User: The target is a YokE-like PH domain-containing protein from Bacillaceae, and what stands out at its binding site is a phenylalanine on a strand, with an isoleucine just before it. The binder is a 65-residue minibinder.
Target sequence: MKAIYSQPYLIVNREIINNEQIYLQSEKYIFLFVDQIITSKDKFNIEEVLDLSYKLLSTNYCLLYLHTNQGIFTYKVESPPDKFIEEFVKLKRTY
Starting binder: GEHIRMSLDEFLRERKRVAKKHRLSAEEVIRRYRAHKRNNGYGPGESIEVSEEEIARIRAVIAEQ

In silico complex, binder last:
Amino acid sequence: MKAIYSQPYLIVNREIINNEQIYLQSEKYIFLFVDQIITSKDKFNIEEVLDLSYKLLSTNYCLLYLHTNQGIFTYKVESPPDKFIEEFVKLKRTY
Amino acid sequence: GEHIRMSLDEFLRERKRVAKKHRLSAEEVIRRYRAHKRNNGYGPGESIEVSEEEIARIRAVIAEQ
Repeated sequence: MKAIYSQPYLIVNREIINNEQIYLQSEKYIFLFVDQIITSKDKFNIEEVLDLSYKLLSTNYCLLYLHTNQGIFTYKVESPPDKFIEEFVKLKRTY
Repeated sequence: GEHIRMSLDEFLRERKRVAKKHRLSAEEVIRRYRAHKRNNGYGPGESIEVSEEEIARIRAVIAEQ
């Protein structure tokens, strides 16, 4: 099965090297399928996802919120995730 | 690969918009917060159980709608 859309998000890991705290970023993806949203750690059926929203934090960072029956899952994205949300809204309208 | 942790206050701010849009009851929000806390709400020294104080806060916020 092929994803309708792939939304990149950033993971920030705290590392301690030589007694100094450093922050490392890596890129992961949220995949939108017709029946699921799949992230690196979580899988949601589309019916479990009530809504998507975002909050602009700064020029280069937004928080994407997945409002699910398992909680609100929050992902750091580099820009407003308008296409991801648009494709999600299209899926919800089809049913 | 960790999603970002969210406090009760932030949860309520974000859920208030969605709860109003989708007309969620206070009981539904409480149920979702219990699940949220189990899946998202931990940090150093935090309990994963939902307290009566947290329940009362959720009820108050949702009743304002």
That phenylalanine is Phe73. How does the starting binder meet it?

Advisor: Through His3, in the binder's N-terminal loop, which packs against the target's Phe73 and Tyr75. The neighboring Ile72 is covered by the binder's Met6, Phe11, Arg15 and His36. Polar contacts surround this patch: Lys21 on helix 1 forms a salt bridge with the target's Asp51, and Arg32 on helix 2 hydrogen-bonds to the backbone of Thr68. All of this, shapes and binding changes alike, is computed by a model that predicts structures; nothing has been measured in a lab. The starting binder is the first baseline.

User: Take H3R + R32Y. His3 lies on Phe73 and Tyr75, while Arg32 holds the Thr68 backbone and packs on Asn69. What happens?

Advisor: The design ranks higher and becomes the baseline. Arg3 now pairs with the target's Asp42 and still packs on Phe73, while Tyr32 lies against Leu50 and Asn69. A likely gain is the new pairing of opposite charges at Asp42, though the two replacements are not separated.

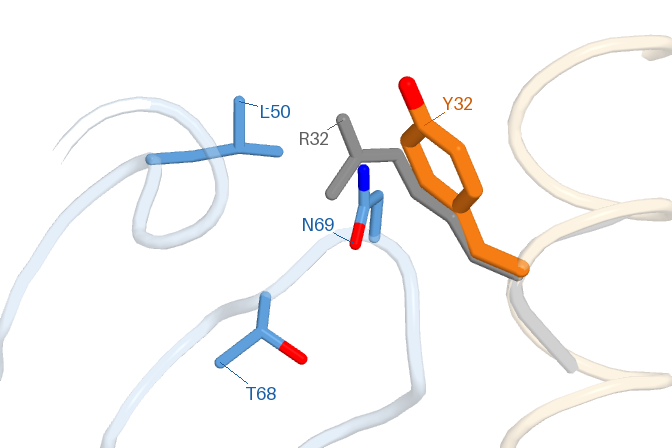
Close-up of R32Y near the target's Leu50, Thr68 and Asn69, with the old side chain gray, the new one orange and the target blue. These views use one predicted model apiece and draw its polar contacts as dashes; only those that persist from model to model count as bonds in the text.

User: Next, two small changes on helix 2: A35T + N40S. What do those positions do in the baseline?

Advisor: Ala35 packs on the target's Gln70, and Asn40 only grazes Ile72 and Phe73. With both replaced, the design ranks far lower, and the baseline stays. The model finds no placement it trusts, so there are no new contacts to read. Threonine is bulkier than alanine, which may matter beside Gln70, but Ser40 could share the blame.

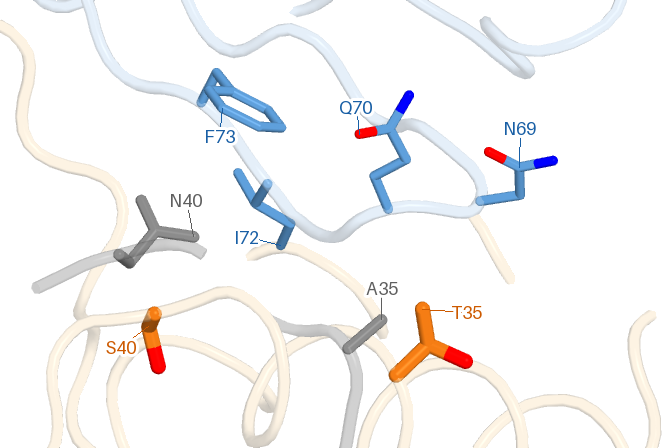
Close-up of A35T and N40S beside the target's Asn69, Gln70, Ile72 and Phe73.

User: What about H36A + S47D? His36 is on helix 2, and Ser47 is in a loop.

Advisor: His36 packs on the target's Gly71 and Ile72 and hydrogen-bonds to the Ile72 backbone; Ser47 has no lasting contact with the target. This design is predicted to bind far more weakly, so it is set aside. Its pose is too uncertain to interpret. Alanine cannot make the side-chain hydrogen bond that histidine makes, a plausible part of the loss.

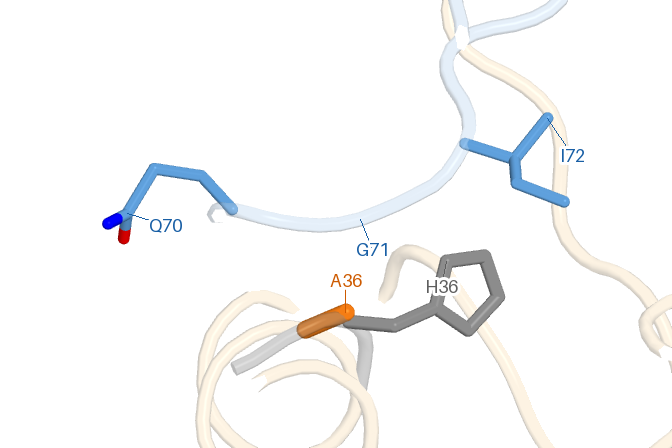
Close-up of H36A, laid onto the earlier design's pose, with the target's Gln70, Gly71 and Ile72.

User: Now R3Q + A35T, which touches the Asp42 salt bridge and the Gln70 contact together. Does glutamine serve in place of arginine?

Advisor: Not in this pairing: predicted binding drops sharply, and the baseline is unchanged. Again the model offers no reliable arrangement of the two chains. Glutamine is polar but uncharged, so it cannot keep a salt bridge with the target's Asp42. A35T is also present, however, as it was in an earlier low-ranking design, so the loss cannot be pinned on position 3.

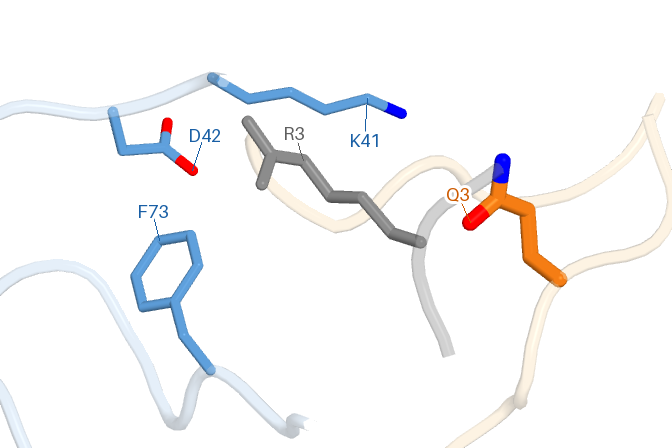
Close-up of R3Q, laid onto the earlier design's pose, with the target's Lys41, Asp42 and Phe73.

User: Turning to helix 1, consider E14N + R17K. Glu14 packs on the target's Tyr65, and Arg17 has only fleeting contact with Asp51, Leu52 and Ser53.

Advisor: The pair is predicted to diminish binding by a large margin, and the baseline carries on. No dependable interface remains to compare. Asparagine is shorter than glutamate and lacks its charge, so Tyr65 may lose cover. Since R17K keeps the positive charge, position 14 looks the likelier source, but that is only an inference.

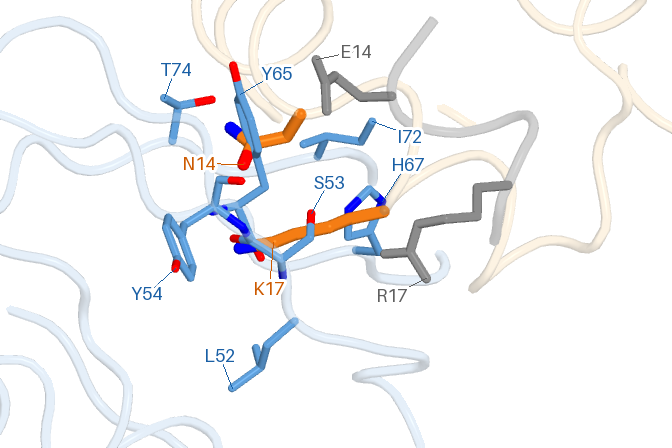
Close-up of E14N and R17K, laid onto the earlier design's pose, among the target's Leu52, Ser53, Tyr54, Tyr65, His67, Ile72 and Thr74.

User: If charge matters at position 3, lysine might do. What of R3K + F11M, where Arg3 meets Asp42 and Phe73 and Phe11 packs on Ile72?

Advisor: The design ranks far lower and is dropped. Lys3 settles on nothing in the target, Met11 makes only slight contact with Ile72, and the binder's Ile4 loses its packing on Tyr75. Here a positive charge alone does not preserve the Asp42 contact. Methionine also lacks the aromatic ring of phenylalanine, and the two effects remain entangled.

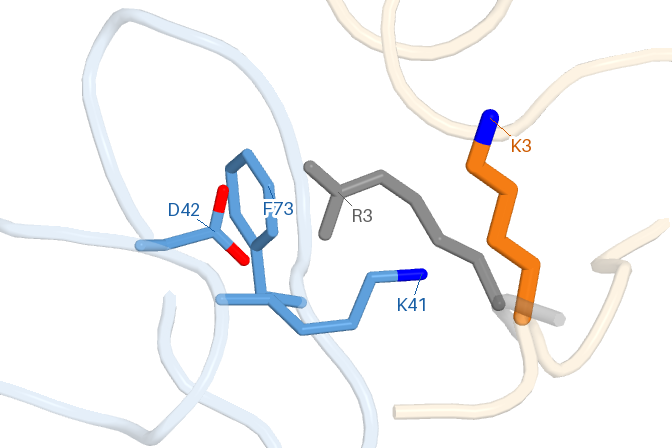
Close-up of R3K with the target's Lys41, Asp42 and Phe73.

User: Could a large aromatic cover Tyr65 better? The design is E14W + H36D, replacing the glutamate on Tyr65 and the histidine at Gly71 and Ile72.

Advisor: It ranks lower, though the fall is less severe than in the previous design, and the baseline holds. Trp14 reaches both Tyr65 and His67, and the binder's Lys21 now packs on Asp51. Asp36 keeps its hydrogen bond to the Ile72 backbone but no longer packs on Ile72's side, and Ile4 again leaves Tyr75. The smaller, acidic Asp36 may cover the greasy Ile72 less well; more contact at position 14 does not make up the difference.

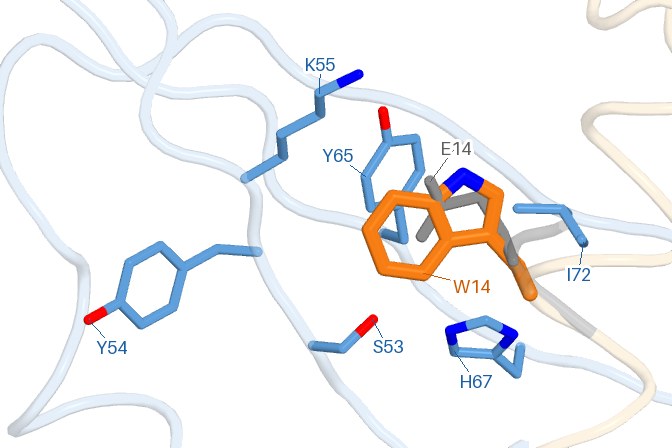
Close-up of E14W with the target's Ser53, Tyr54, Lys55, Tyr65, His67 and Ile72.

User: Then a gentler change at 14, keeping the charge: E14D + H22K. What is His22 doing?

Advisor: His22, also on helix 1, hydrogen-bonds to the target's Asp51 and to the backbone of Leu50, while Glu14 packs on Tyr65. The replacements are predicted to weaken binding greatly, so neither is kept. The interface cannot be modelled with confidence. Aspartate has glutamate's charge but a shorter side chain, which may leave it short of Tyr65; the part played by Lys22 is unknown.

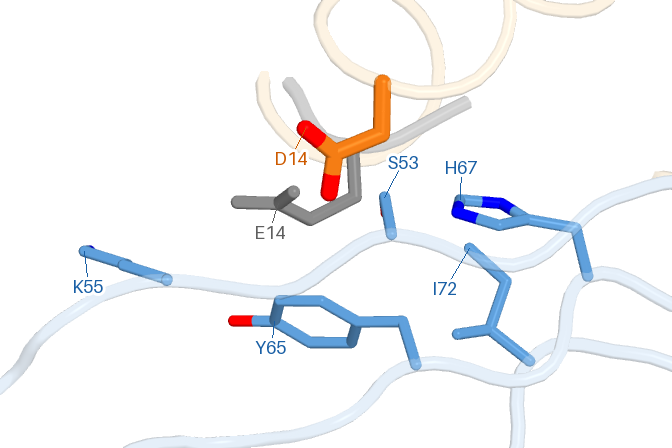
Close-up of E14D with the target's Ser53, Lys55, Tyr65, His67 and Ile72.

User: Back to helix 2 with Y32F + G43L. Tyr32 packs on Leu50 and Asn69, and Gly43 sits in a loop without a lasting target contact.

Advisor: This one is predicted to bind more tightly and becomes the new baseline. Oddly, the contacts shrink: Phe32 packs on Asn69 but not Leu50, Ile4 lets go of Tyr75, and Leu43 still touches nothing steadily. The contacts therefore do not explain the gain, nor do they show which replacement earns it.

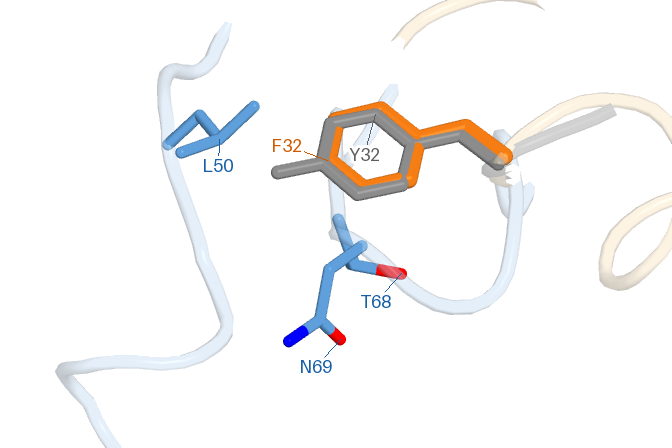
Close-up of Y32F with the target's Leu50, Thr68 and Asn69.

User: What if both altered contact positions are revisited, with R3H + F32Y? Arg3 still bridges to Asp42 and packs on Phe73; Phe32 lies on Asn69.

Advisor: The design ranks lower, leaving the baseline in place. His3 hydrogen-bonds to Asp42 and stays on Phe73, and Tyr32 regains Leu50 alongside Asn69. The backbone hydrogen bond from the binder's Gly1 to Asn13 disappears. Histidine usually carries less positive charge than arginine, so its hold on Asp42 may be weaker, but the return to tyrosine is mixed in.

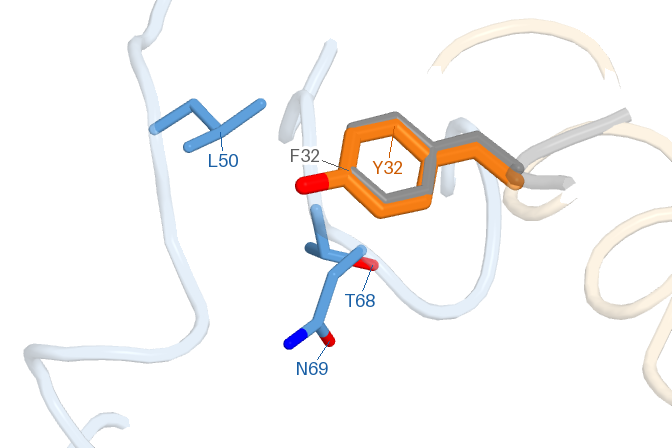
Close-up of F32Y with the target's Leu50, Thr68 and Asn69.

User: Consider R15N + K21E on helix 1. Arg15 hydrogen-bonds to the Thr68 backbone and packs on Ile72, and Lys21 is paired with Asp51.

Advisor: Predicted binding falls steeply, and the baseline survives. There is no trustworthy pose from which to describe Asn15 or Glu21. The simplest inference is charge: a glutamate facing the target's Asp51 would swap attraction for repulsion. The shorter Asn15 may add to the loss.

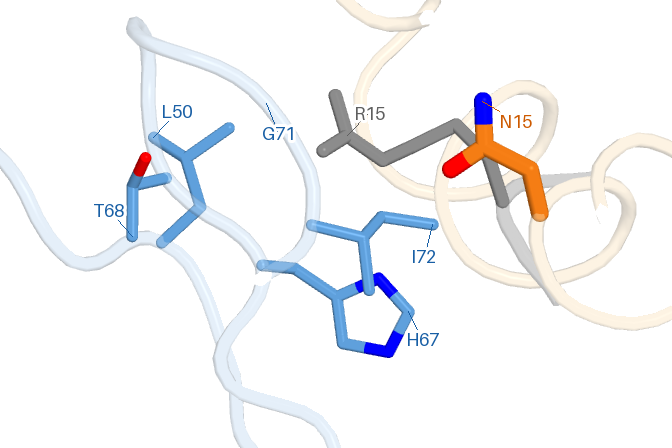
Close-up of R15N with the target's Leu50, His67, Thr68, Gly71 and Ile72.

User: And A35E + N39S? Ala35 packs on Gln70, while Asn39 hydrogen-bonds to the Gln70 backbone and packs on Phe73.

Advisor: The design ranks far lower, so both original residues stay. Yet Glu35 still packs on Gln70, and Ser39 keeps both of its predecessor's contacts. The binder's His22 even gains packing on Leu50. Nothing in these contacts accounts for so large a drop.

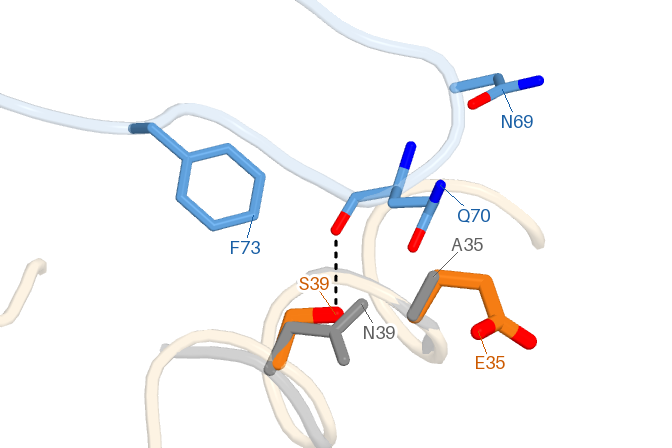
Close-up of N39S and A35E with the target's Asn69, Gln70 and Phe73.

User: Would a greasy residue at position 3 suit Phe73? The design is R3V + E14D, against the Asp42 salt bridge and the Tyr65 contact.

Advisor: It is predicted to bind much more weakly and is not carried forward. The model cannot settle on a binding arrangement. Valine might suit Phe73, but it has no charge to offer Asp42. E14D accompanies another steep loss here, so the two positions cannot be told apart.

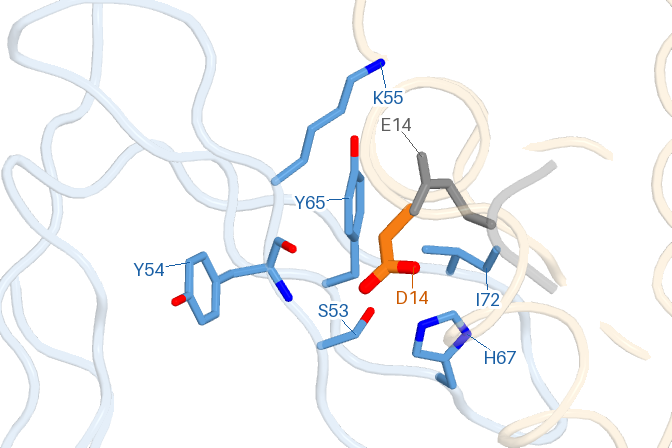
Close-up of E14D, laid onto the earlier design's pose, with the target's Ser53, Tyr54, Lys55, Tyr65, His67 and Ile72.

User: E14G + K21I removes a side chain at Tyr65 and a charge at Asp51. How does that fare?

Advisor: Poorly: the design ranks far below the baseline, which remains. Its interface is left undefined. Glycine has no side chain to pack on Tyr65, and isoleucine cannot form a salt bridge with Asp51. Either loss could contribute.

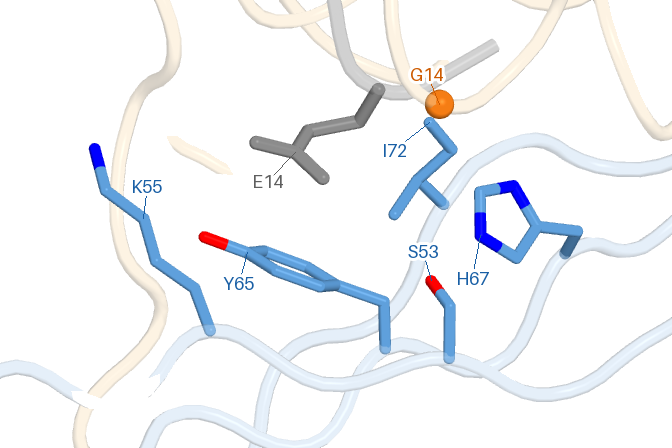
Close-up of E14G with the target's Ser53, Lys55, Tyr65, His67 and Ile72.

User: A milder pair, then: I4V + F32Y. Ile4, in the N-terminal loop, packs on Thr74, and Phe32 on Asn69.

Advisor: Even so, it is predicted to diminish binding, and the baseline is retained. Val4 still packs on Thr74 and Tyr32 on Asn69, so the contact pattern offers no explanation. Valine is slightly smaller than isoleucine, but whether that matters here is open.

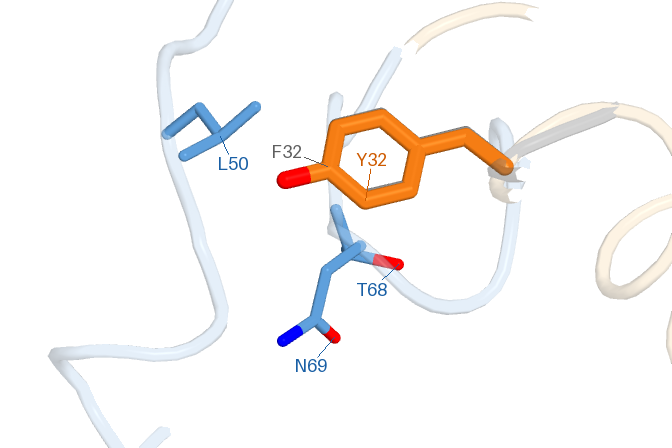
Close-up of F32Y with the target's Leu50, Thr68 and Asn69.

User: What about R15H + V18R? Arg15 has its Thr68 and Ile72 contacts, and Val18 packs on Asp51 and His67.

Advisor: The drop in predicted binding is large, and the replacements are discarded. No pose is firm enough to show where His15 or Arg18 goes. Exchanging a compact, nonpolar valine for a long, charged arginine could disturb the packing there, though R15H may be just as responsible.

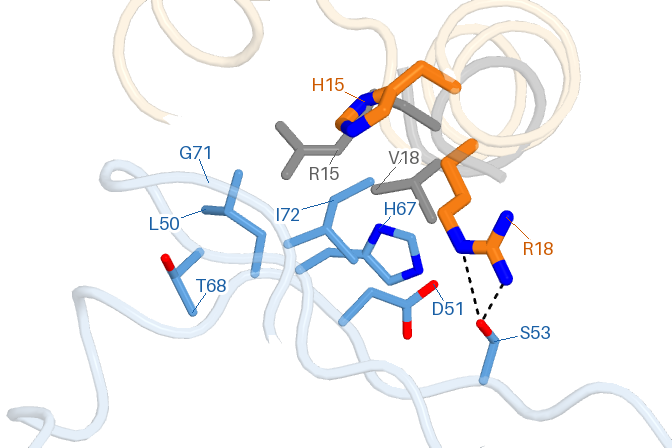
Close-up of V18R and R15H with the target's Leu50, Asp51, Ser53, His67, Thr68, Gly71 and Ile72.

User: Try R15N + N40Y, which alters Arg15 again and replaces Asn40, now packed on Phe73.

Advisor: The design ranks far lower, and the baseline is untouched. This time the interface can be read: Asn15 still packs on Ile72 but loses the Thr68 hydrogen bond, and Tyr40 hydrogen-bonds to the Ile72 backbone instead of packing on Phe73. His36 adds a backbone-to-backbone hydrogen bond with Gln70. The lost Thr68 bond is a reasonable suspect, since asparagine is much shorter than arginine, but N40Y is not excluded.

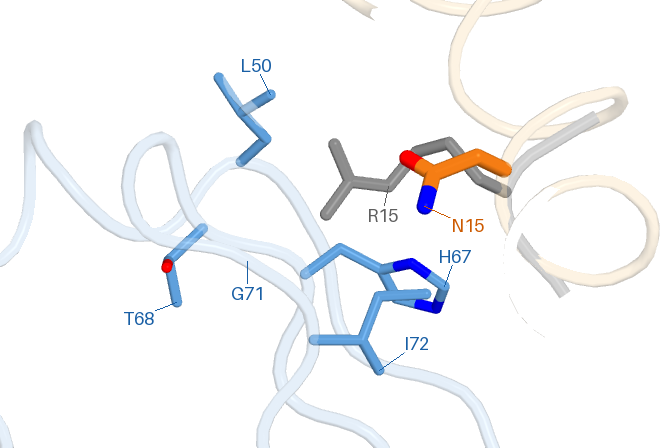
Close-up of R15N with the target's Leu50, His67, Thr68, Gly71 and Ile72.

User: Now N39E + Y42L. Asn39 hydrogen-bonds to the Gln70 backbone and packs on Phe73; Tyr42, in the following loop, makes no steady contact.

Advisor: The pair is predicted to boost binding, and the baseline moves to this design. Glu39 keeps its packing on Phe73 but gives up the Gln70 hydrogen bond, and Leu42 still has no steady contact. The listed contacts do not explain the improvement, and credit cannot be divided between the two.

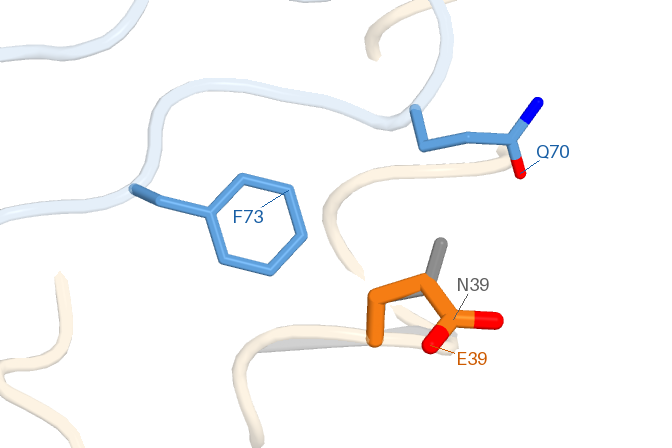
Close-up of N39E with the target's Gln70 and Phe73.

User: Which design is the overall best, and how does it compare with the start?

Advisor: The N39E + Y42L design is the best of all, and it ranks far higher than the starting binder. It differs by H3R, R32F (reached through tyrosine), N39E, Y42L and G43L. Its interface is modelled with confidence, but whether it really binds is unknown.
Final binder: GERIRMSLDEFLRERKRVAKKHRLSAEEVIRFYRAHKRENGLLPGESIEVSEEEIARIRAVIAEQ

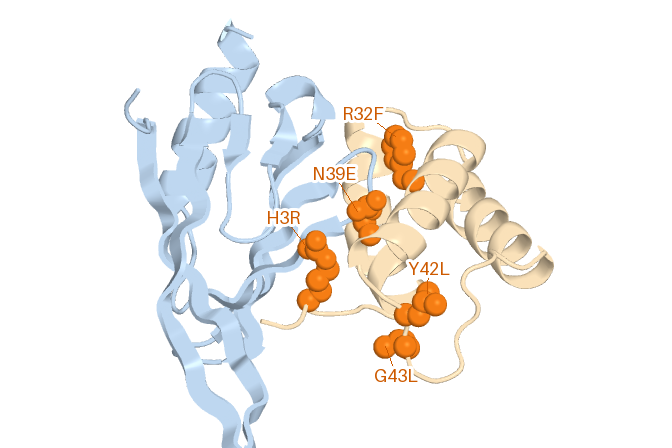
The whole final complex, target pale blue and binder pale orange, with the side chains that differ from the start as orange spheres.

User: So what does this target want from a binder?

Advisor: The predictions favor a nonpolar center ringed by well-placed charges and hydrogen bonds. At the center, the binder's Met6 and Phe11 cover the target's Ile72, and Ile4 packs on Thr74 and Tyr75. Large nonpolar side chains suit these places, though Met6 is never varied and the others change only in company.

At position 3, arginine is favored: it pairs with Asp42 while lying on Phe73. Histidine, lysine, glutamine and valine all appear in lower-ranking designs, so positive charge by itself seems insufficient. Position 21 favors lysine opposite Asp51; designs with glutamate or isoleucine there rank far lower.

Position 15 favors a long arginine that reaches the Thr68 backbone, and position 36 a histidine that both covers Ile72 and bonds to its backbone. His22, which bonds to Asp51 and the Leu50 backbone, and compact Val18 are also best kept, on thinner evidence. Glutamate is favored at 14, where asparagine, aspartate, glycine and tryptophan all accompany losses, and small alanine at 35, where threonine and glutamate do.

At 32, phenylalanine is favored over tyrosine in every comparison, always alongside another change. At 39, glutamate appears in a gain and serine in a loss, for reasons the contacts do not reveal. Asn40 is best left alone, since serine and tyrosine both come with large drops. Leucines at 42 and 43 accompany gains without touching the target steadily, so their role is unclear.

What to avoid is placing negative charge against Asp51, shortening the side chains that reach Thr68 or Asp42, and counting contacts as proof: several designs keep or add them and still rank lower. Because every design changes two positions at once, each of these lessons is a lean, not a verdict.